Mutating a helical minibinder against a bacterial ROK family protein

The target is a bacterial ROK family protein, possibly just one domain of it: MPNLGFDIGGTNLRVLRLNDDGSSSALQQQQHPNEPEAIISIVVKLARTLIQETTESITTIGVGCAGHVLPTGVIKSSPNLPNFIDFPLKQILEEEIQTQVLVENDANCSAWAEYQIGAG

The starting design is a 91-residue minibinder: SRERLKRALREAFDALVRASRALKASGGTEEARRAYRRALFGFVFAMADVAEAVGVEPRLPPEAVRALKAGRLTEESIRELRELVERVRSA

Here is the predicted structure of the unmutated complex.
């Protein structure tokens, strides 16, 4: 089971690797200019570096962001990443990194759910 | 806020436990494995968020890490993880 993950926010992204001894490592935070090509470049560079630095096998990379993420890994829209409209994030990252990528919404407090409840 | 992060961590943990049990119940379908992986990363980042906010560096028990990576949480691992989660949320 892979243990490398990215969290892409509106101004920062984070990467984390969970080590076999239970510590987290490679937690890094970096600003990004909120442009798709730049975000992709940062993620790809960090992923390649972290894969090369570890003796643990990394076979799947997780990527989270707030928004409407389709099961195919396409970002339909994101309030924090406005230029990610119908954006094939999973496909692009898999092509660049050559590792399985799972893209998902931040499940803990979906703005979509709050919008649905509060719009009443 | 710190309270929102602590609440998110508890919710992420509960979702992880549910996803692990669903994975077992499904017999290991690929769809259930993907749902489990999403829940796992949600939990790990939620833990990192709270840990940073409260200034601690939690260490997951090694047996719990093995269970997490295998996608088969035992009741013992769930208990250990729950205790850690509550320690972090109480800091």
């Amino acid at each position: 089971m892979p243990n490398l993950g990215f969290d892409i926010g509106g101004t920062n992204l984070r990467v984390l690797r969970l080590n076999d001894d239970g510590s987290s490592s490679a937690l890094q935070q970096q600003q990004h200019p909120n442009e798709p090509e730049a975000i992709i470049s940062i993620v790809v560079k960090l992923a390649r570096t972290l894969i090369q630095e570890t003796t643990e096998s990394i076979t799947t990379i997780g990527v989270g962001c707030a928004g409407h993420v389709l099961p195919t890994g396409v970002i339909k829209s994101s309030p924090n990443l406005p230029n990610f409209i119908d954006f094939p994030l999973k496909q692009i990252l898999e092509e660049e990194i050559q590792t399985q990528v799972l893209v998902e919404n931040d499940a803990n407090c979906s703005a979509w759910a709050e919008y649905q409840i509060g719009a009443g | 806020s710190r309270e929102r992060l602590k609440r998110a961590l508890r919710e992420a943990f509960d979702a992880l436990v549910r996803a692990s049990r669903a994975l077992k119940a499904s017999g290991g379908t690929e769809e259930a494995r993907r749902a489990y992986r999403r829940a796992l990363f949600g939990f790990v980042f939620a833990m990192a968020d709270v840990a940073e906010a409260v200034g601690v560096e939690p260490r997951l028990p090694p047996e719990a890490v093995r269970a997490l990576k295998a996608g088969r949480l035992t009741e013992e691992s769930i208990r250990e993880l729950r205790e850690l989660v509550e320690r972090v949320r109480s800091a």

The target site centres on strands that mix glycines (Gly5, Gly62), leucines (Leu16, Leu18, Leu102) and charged residues (Asp7, Arg14, Glu104). Around them lie the N-terminal Met1 and Pro2, an acidic loop at Asp20 and Asp21, and a helix bearing Trp112, Glu114 and Tyr115. All structures and binding outcomes here are computed by a model, not measured. Each design is built on the best one so far, called the reference, and compared with it. The first reference is the starting design, which the model cannot place reliably on the target.

1. F45Y/L60S is predicted to bind worse than the reference. It adds a hydroxyl to a ring on binder helix 2 and swaps a loop leucine for a small polar residue. Neither design has a dependable pose, so contacts cannot explain the drop.

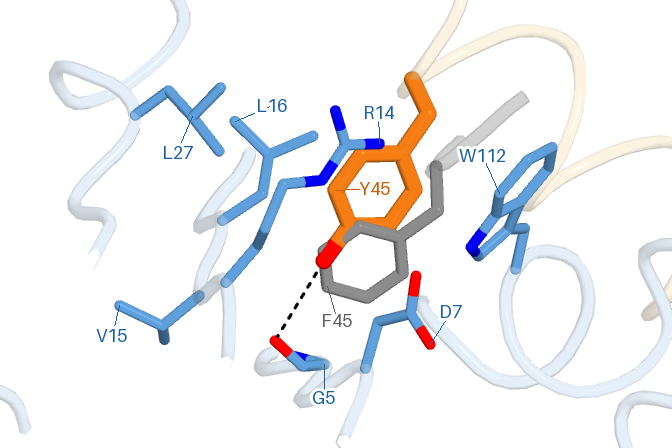
F45Y, with the old side chain in gray, the new one in orange, and target residues including Asp7, Arg14 and Leu16 in blue. These views use one predicted model apiece and draw its polar contacts as dashes; only those that persist from model to model count as bonds in the text.

2. F45S leaves predicted binding about the same. Serine removes the aromatic ring altogether, but the binder's placement is still uncertain, so this says little about what an interface needs here.

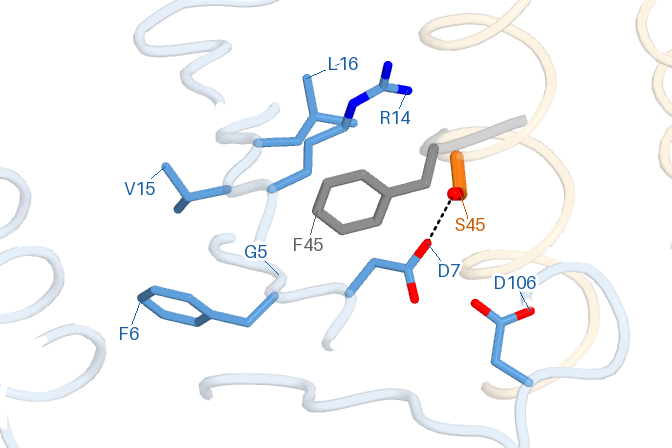
F45S with target Gly5, Phe6, Arg14 and Leu16.

3. With F45L, the model again sees no real change. Leucine keeps the position hydrophobic without the ring, and no reliable pose emerges. Phe45 stays.

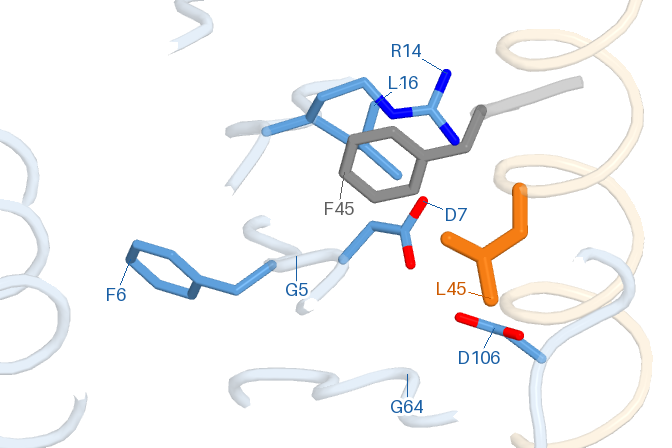
F45L beside target Phe6, Asp7, Arg14 and Leu16.

4. R37T is more likely to bind, by the model, and becomes the reference. The binder now takes a defined pose, with Thr37 on helix 2 resting against target Pro2 and Leu102. A short side chain with a methyl group plausibly suits these nonpolar neighbours better than a long, charged arginine.

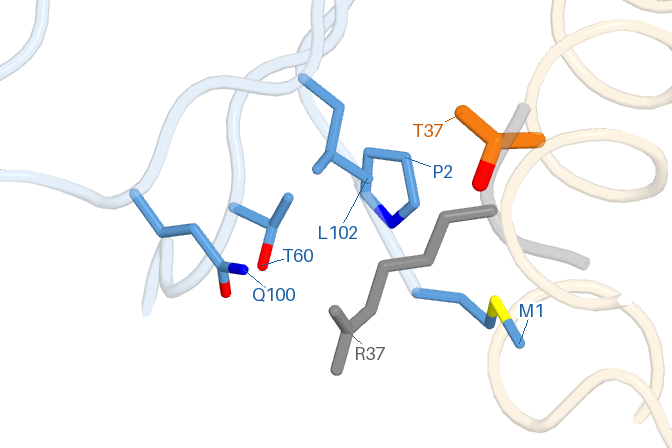
R37T with target Met1, Pro2 and Leu102.

5. A70I makes no appreciable difference to the prediction and is not kept. Alanine and isoleucine at this helix 3 position both only graze target Met1, so the added hydrophobic bulk seems to go unused. The pose shifts, and binder Arg38 leaves target Trp112.

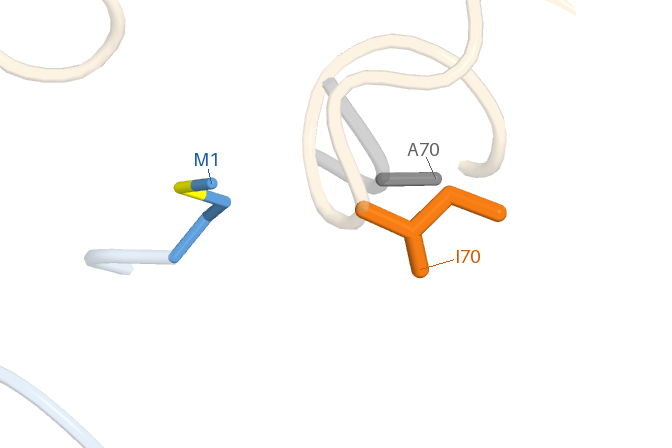
A70I near target Met1.

6. F45Q is predicted to bind worse. In the reference, Phe45 lies against target Gly5, Phe6, Asp7 and Arg14, whereas with glutamine the model no longer settles on a pose. A flat ring probably covers the strand surface left open by Gly5 in a way a flexible amide cannot.

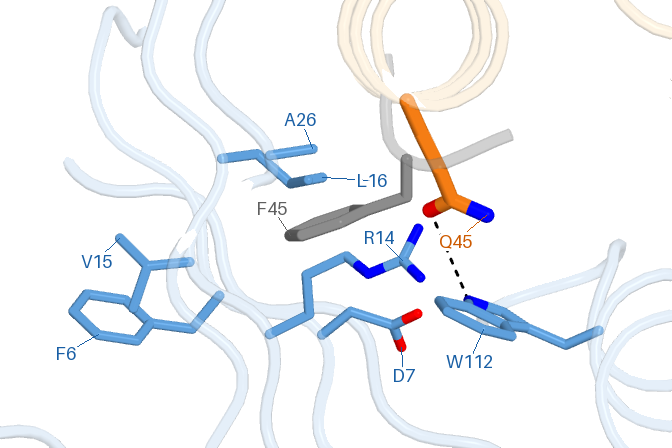
F45Q with target Phe6, Asp7, Arg14 and Trp112.

7. L40Y is predicted to bind far better and is carried forward. On helix 2, Leu40 only brushes target Pro2, while Tyr40 packs against Met1 and Pro2 and hydrogen bonds to the Pro2 backbone. The longer, polar-tipped ring appears to secure the target's N-terminus. The pose also shifts, which may contribute: binder Arg4 gains a salt bridge to target Glu114, and binder Leu5 meets Tyr115. Binder Thr37 trades Pro2 for Met1, while binder Arg38 and Val65 leave target Trp112 and Gly22, respectively.

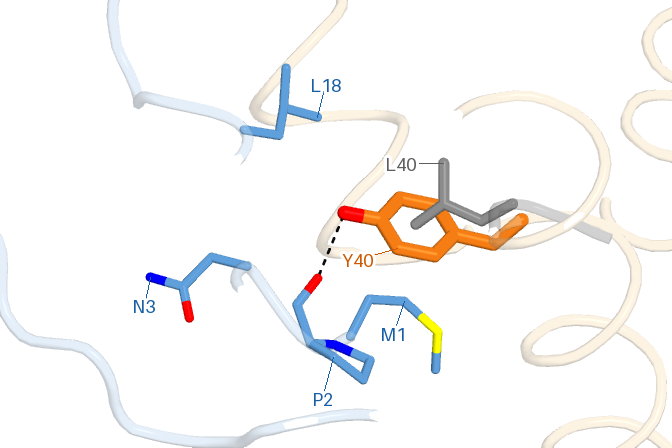
L40Y beside target Met1, Pro2, Asn3 and Leu18.

8. R59K is about as likely to bind as the reference, by the model. In the binder loop, Arg59 makes a salt bridge with target Asp21, hydrogen bonds to its backbone and touches Gly22. Lysine keeps the charge but only packs against those residues, suggesting that the specific polar bonds are dispensable. Arg59 stays.

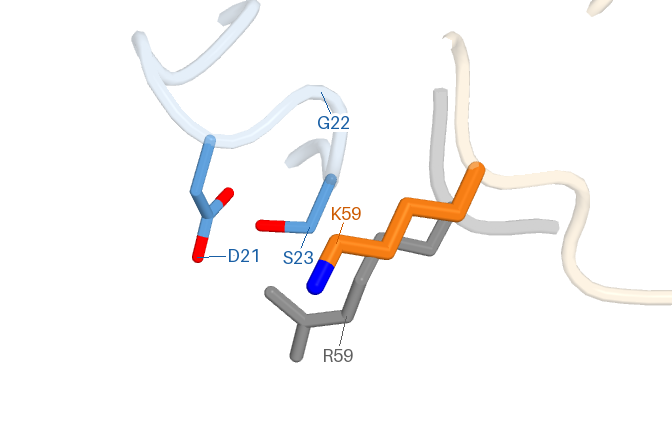
R59K with target Asp21, Gly22 and Ser23.

9. For S1Y/T37Y, predicted binding is worse. Tyr1, at the binder's N-terminus, lies on target Tyr115, which serine hardly reaches. Tyr37 keeps threonine's contacts with target Met1 and Glu104, adds Pro2 and Leu102, and hydrogen bonds to the Leu102 backbone. However, binder Arg4 loses its salt bridge to Glu114, and binder Leu5 comes off Tyr115. Those losses may outweigh the local gains, though neither mutation can be blamed alone.

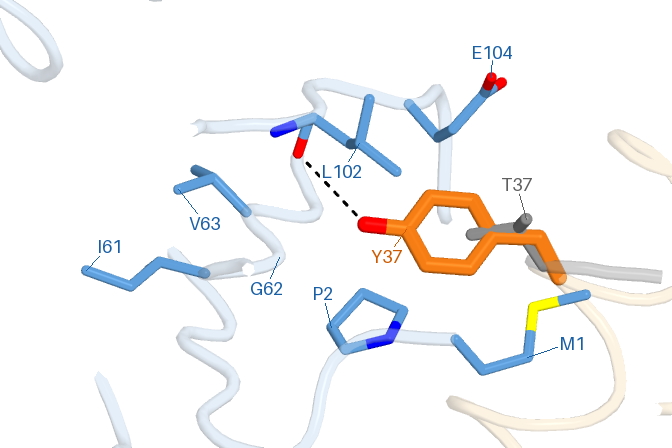
T37Y among target Met1, Pro2, Leu102 and Glu104.

10. The model finds R34L/L60F far less likely to bind. Arg34 on helix 2 forms a salt bridge with target Glu104, whereas leucine has no charge and merely skims Gln100 and Leu102. Phe60 keeps the loop's contacts with target Gly22 and adds Leu18. The pose shifts, bringing binder Phe41 onto target Leu4 but breaking the salt bridges of binder Arg4 and Arg59 and the packing of binder Leu5 on Tyr115. Losing the charge at 34 is a plausible cause, but it is not tested separately.

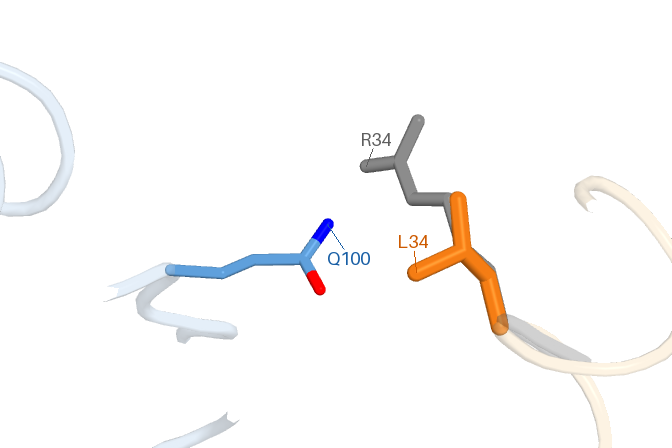
R34L near target Gln100, with the old binder laid onto the new pose.

11. F41R/L60Q comes out level with the reference in predicted binding and is not kept. Phe41 on helix 2 covers target Pro2, Gly5 and Gly62. Arginine instead touches Val63, hydrogen bonds to the Phe6 and Gly62 backbones and pairs with Asp106, which may offset the cost of bringing a charge into the interface. Gln60 loses leucine's packing on target Gly22 but keeps the bond between their backbones, and binder Asp49 gains contact with target Trp112.

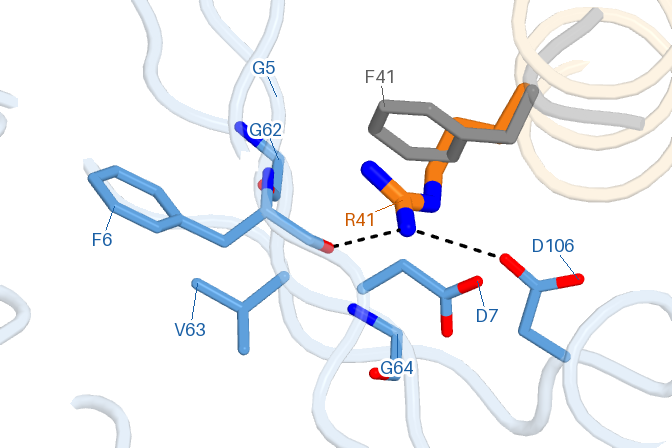
F41R with target Phe6, Gly62, Val63 and Asp106.

12. R33I/F45Q is predicted to bind far worse, and the pose becomes unreliable. Arg33 on helix 2 has only a glancing contact with target Met1, while Phe45 now spans target Gly5, Phe6, Asp7, Arg14, Leu16 and Leu27. Given design 6, losing the ring is the likelier cause, although R33I may add to it.

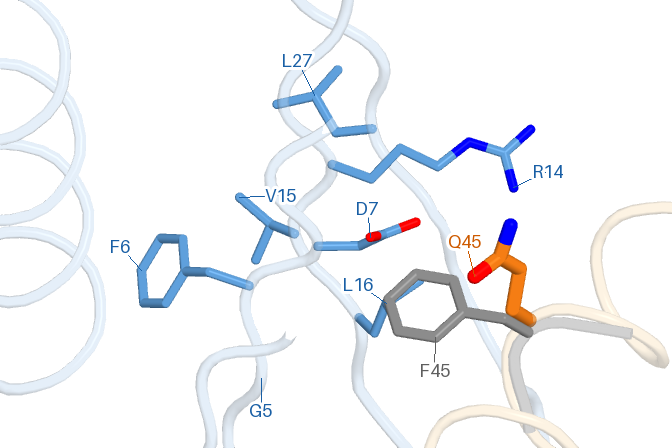
F45Q beside target Gly5, Phe6, Arg14, Leu16 and Leu27.

13. F45Y, this time alone, is less likely to bind, by the model. Tyrosine hydrogen bonds to the backbone of target Gly5, Arg14 and Leu16 and keeps much of phenylalanine's packing, but loses that on Gly5 and Phe6. The new bonds may not repay the cost of stripping water from the hydroxyl and making room for it.

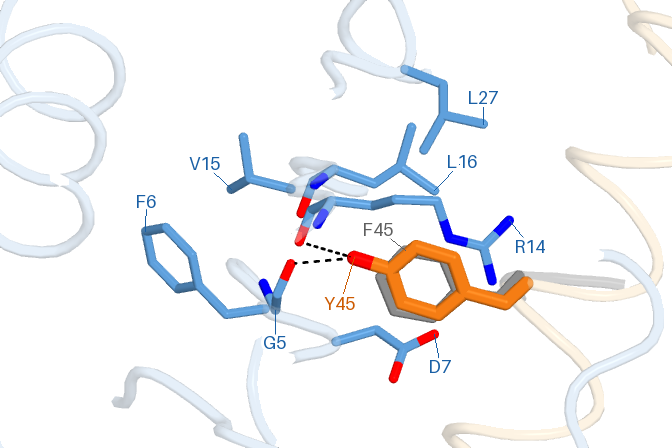
F45Y with target Gly5, Phe6, Arg14 and Leu16.

14. A48I worsens predicted binding. Ala48 on helix 2 sits against target Leu16, and isoleucine reaches Leu27 as well. Meanwhile binder Phe45 loses Leu27, and binder Arg59 loses Gly22. The branched side chain seems to take over a neighbour's contact more than it adds useful surface.

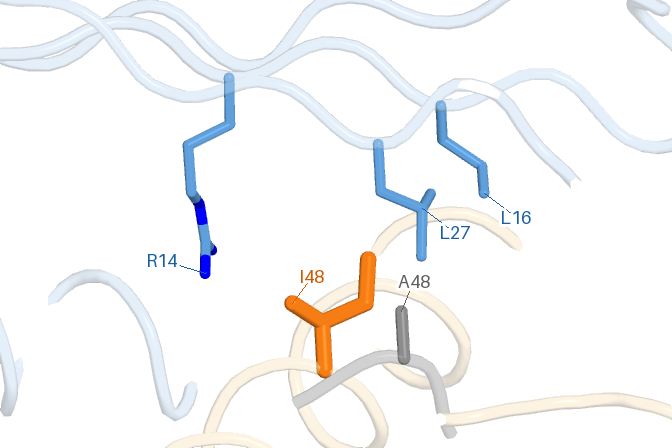
A48I near target Arg14, Leu16 and Leu27.

15. F41L/V65L is far more likely to bind, by the model, and becomes the reference. Leu41 keeps only target Gly62, giving up Pro2 and Gly5. On helix 3, Leu65 retains valine's contact with target Asp20 and extends to Leu18. Binder Leu5 gains target Ala111 and Trp112, and Thr37 gains Leu102, while binder Lys69 leaves Leu18 and Arg59 loses its bond to the Asp21 backbone. Less bulk at 41 and more reach at 65 may seat the helices better, but their shares cannot be separated.

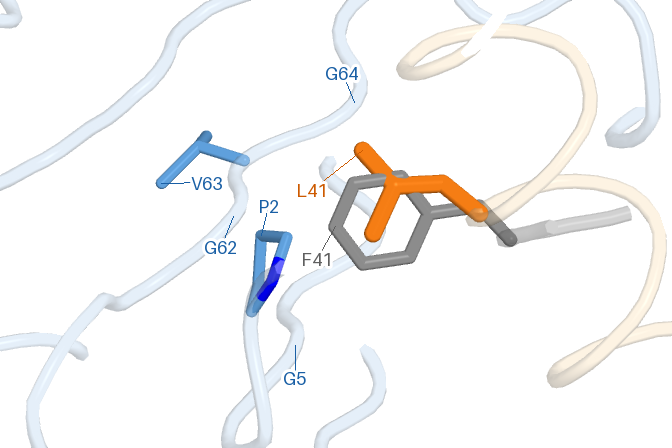
F41L with target Pro2, Gly5 and Gly62.

16. R38K leaves the prediction essentially unchanged and is not kept. Both side chains at this helix 2 position lie against target Glu104 and Asn105, but only arginine forms a salt bridge with Glu104. That bridge may be expendable because binder Arg34 pairs with the same glutamate.

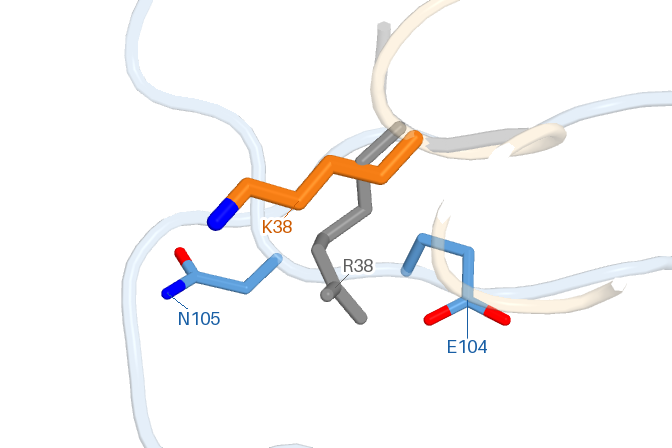
R38K beside target Glu104 and Asn105.

The best overall is design 15, which carries R37T/L40Y/F41L/V65L and is predicted to bind far better than the start, with a confidently modelled interface: SRERLKRALREAFDALVRASRALKASGGTEEARRAYTRAYLGFVFAMADVAEAVGVEPRLPPEALRALKAGRLTEESIRELRELVERVRSA

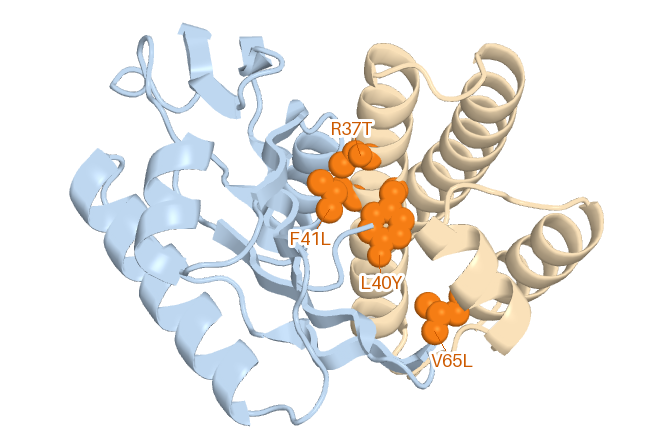
The final complex, with the target in pale blue, the binder in pale orange and the side chains that differ from the start as orange spheres.

For this target, the predictions favor a binder that lays helix 2 across the strands with well-sized, mostly nonpolar side chains. Once a pose is established, phenylalanine is preferred at 45, over target Gly5, Phe6, Arg14 and Leu16. Single mutations also support threonine at 37 near target Leu102, tyrosine at 40 against Met1 and Pro2, and a small alanine at 48 on Leu16. Leucines at 41 and 65 are favored as a pair.

Around that core, binder Leu5 rests on the target helix, and Leu60 bonds through its backbone to target Gly22. Binder Arg4, Arg34, Asp49 and Lys69 meet opposite charges on target Glu114, Glu104, Arg14 and Asp20, respectively, and either arginine or lysine serves at 38 and 59. The predictions argue against glutamine or tyrosine at 45, isoleucine at 48, and the pairs S1Y/T37Y and R34L/L60F. Several of these add local contacts while costing others, so check each mutation against the whole modelled interface.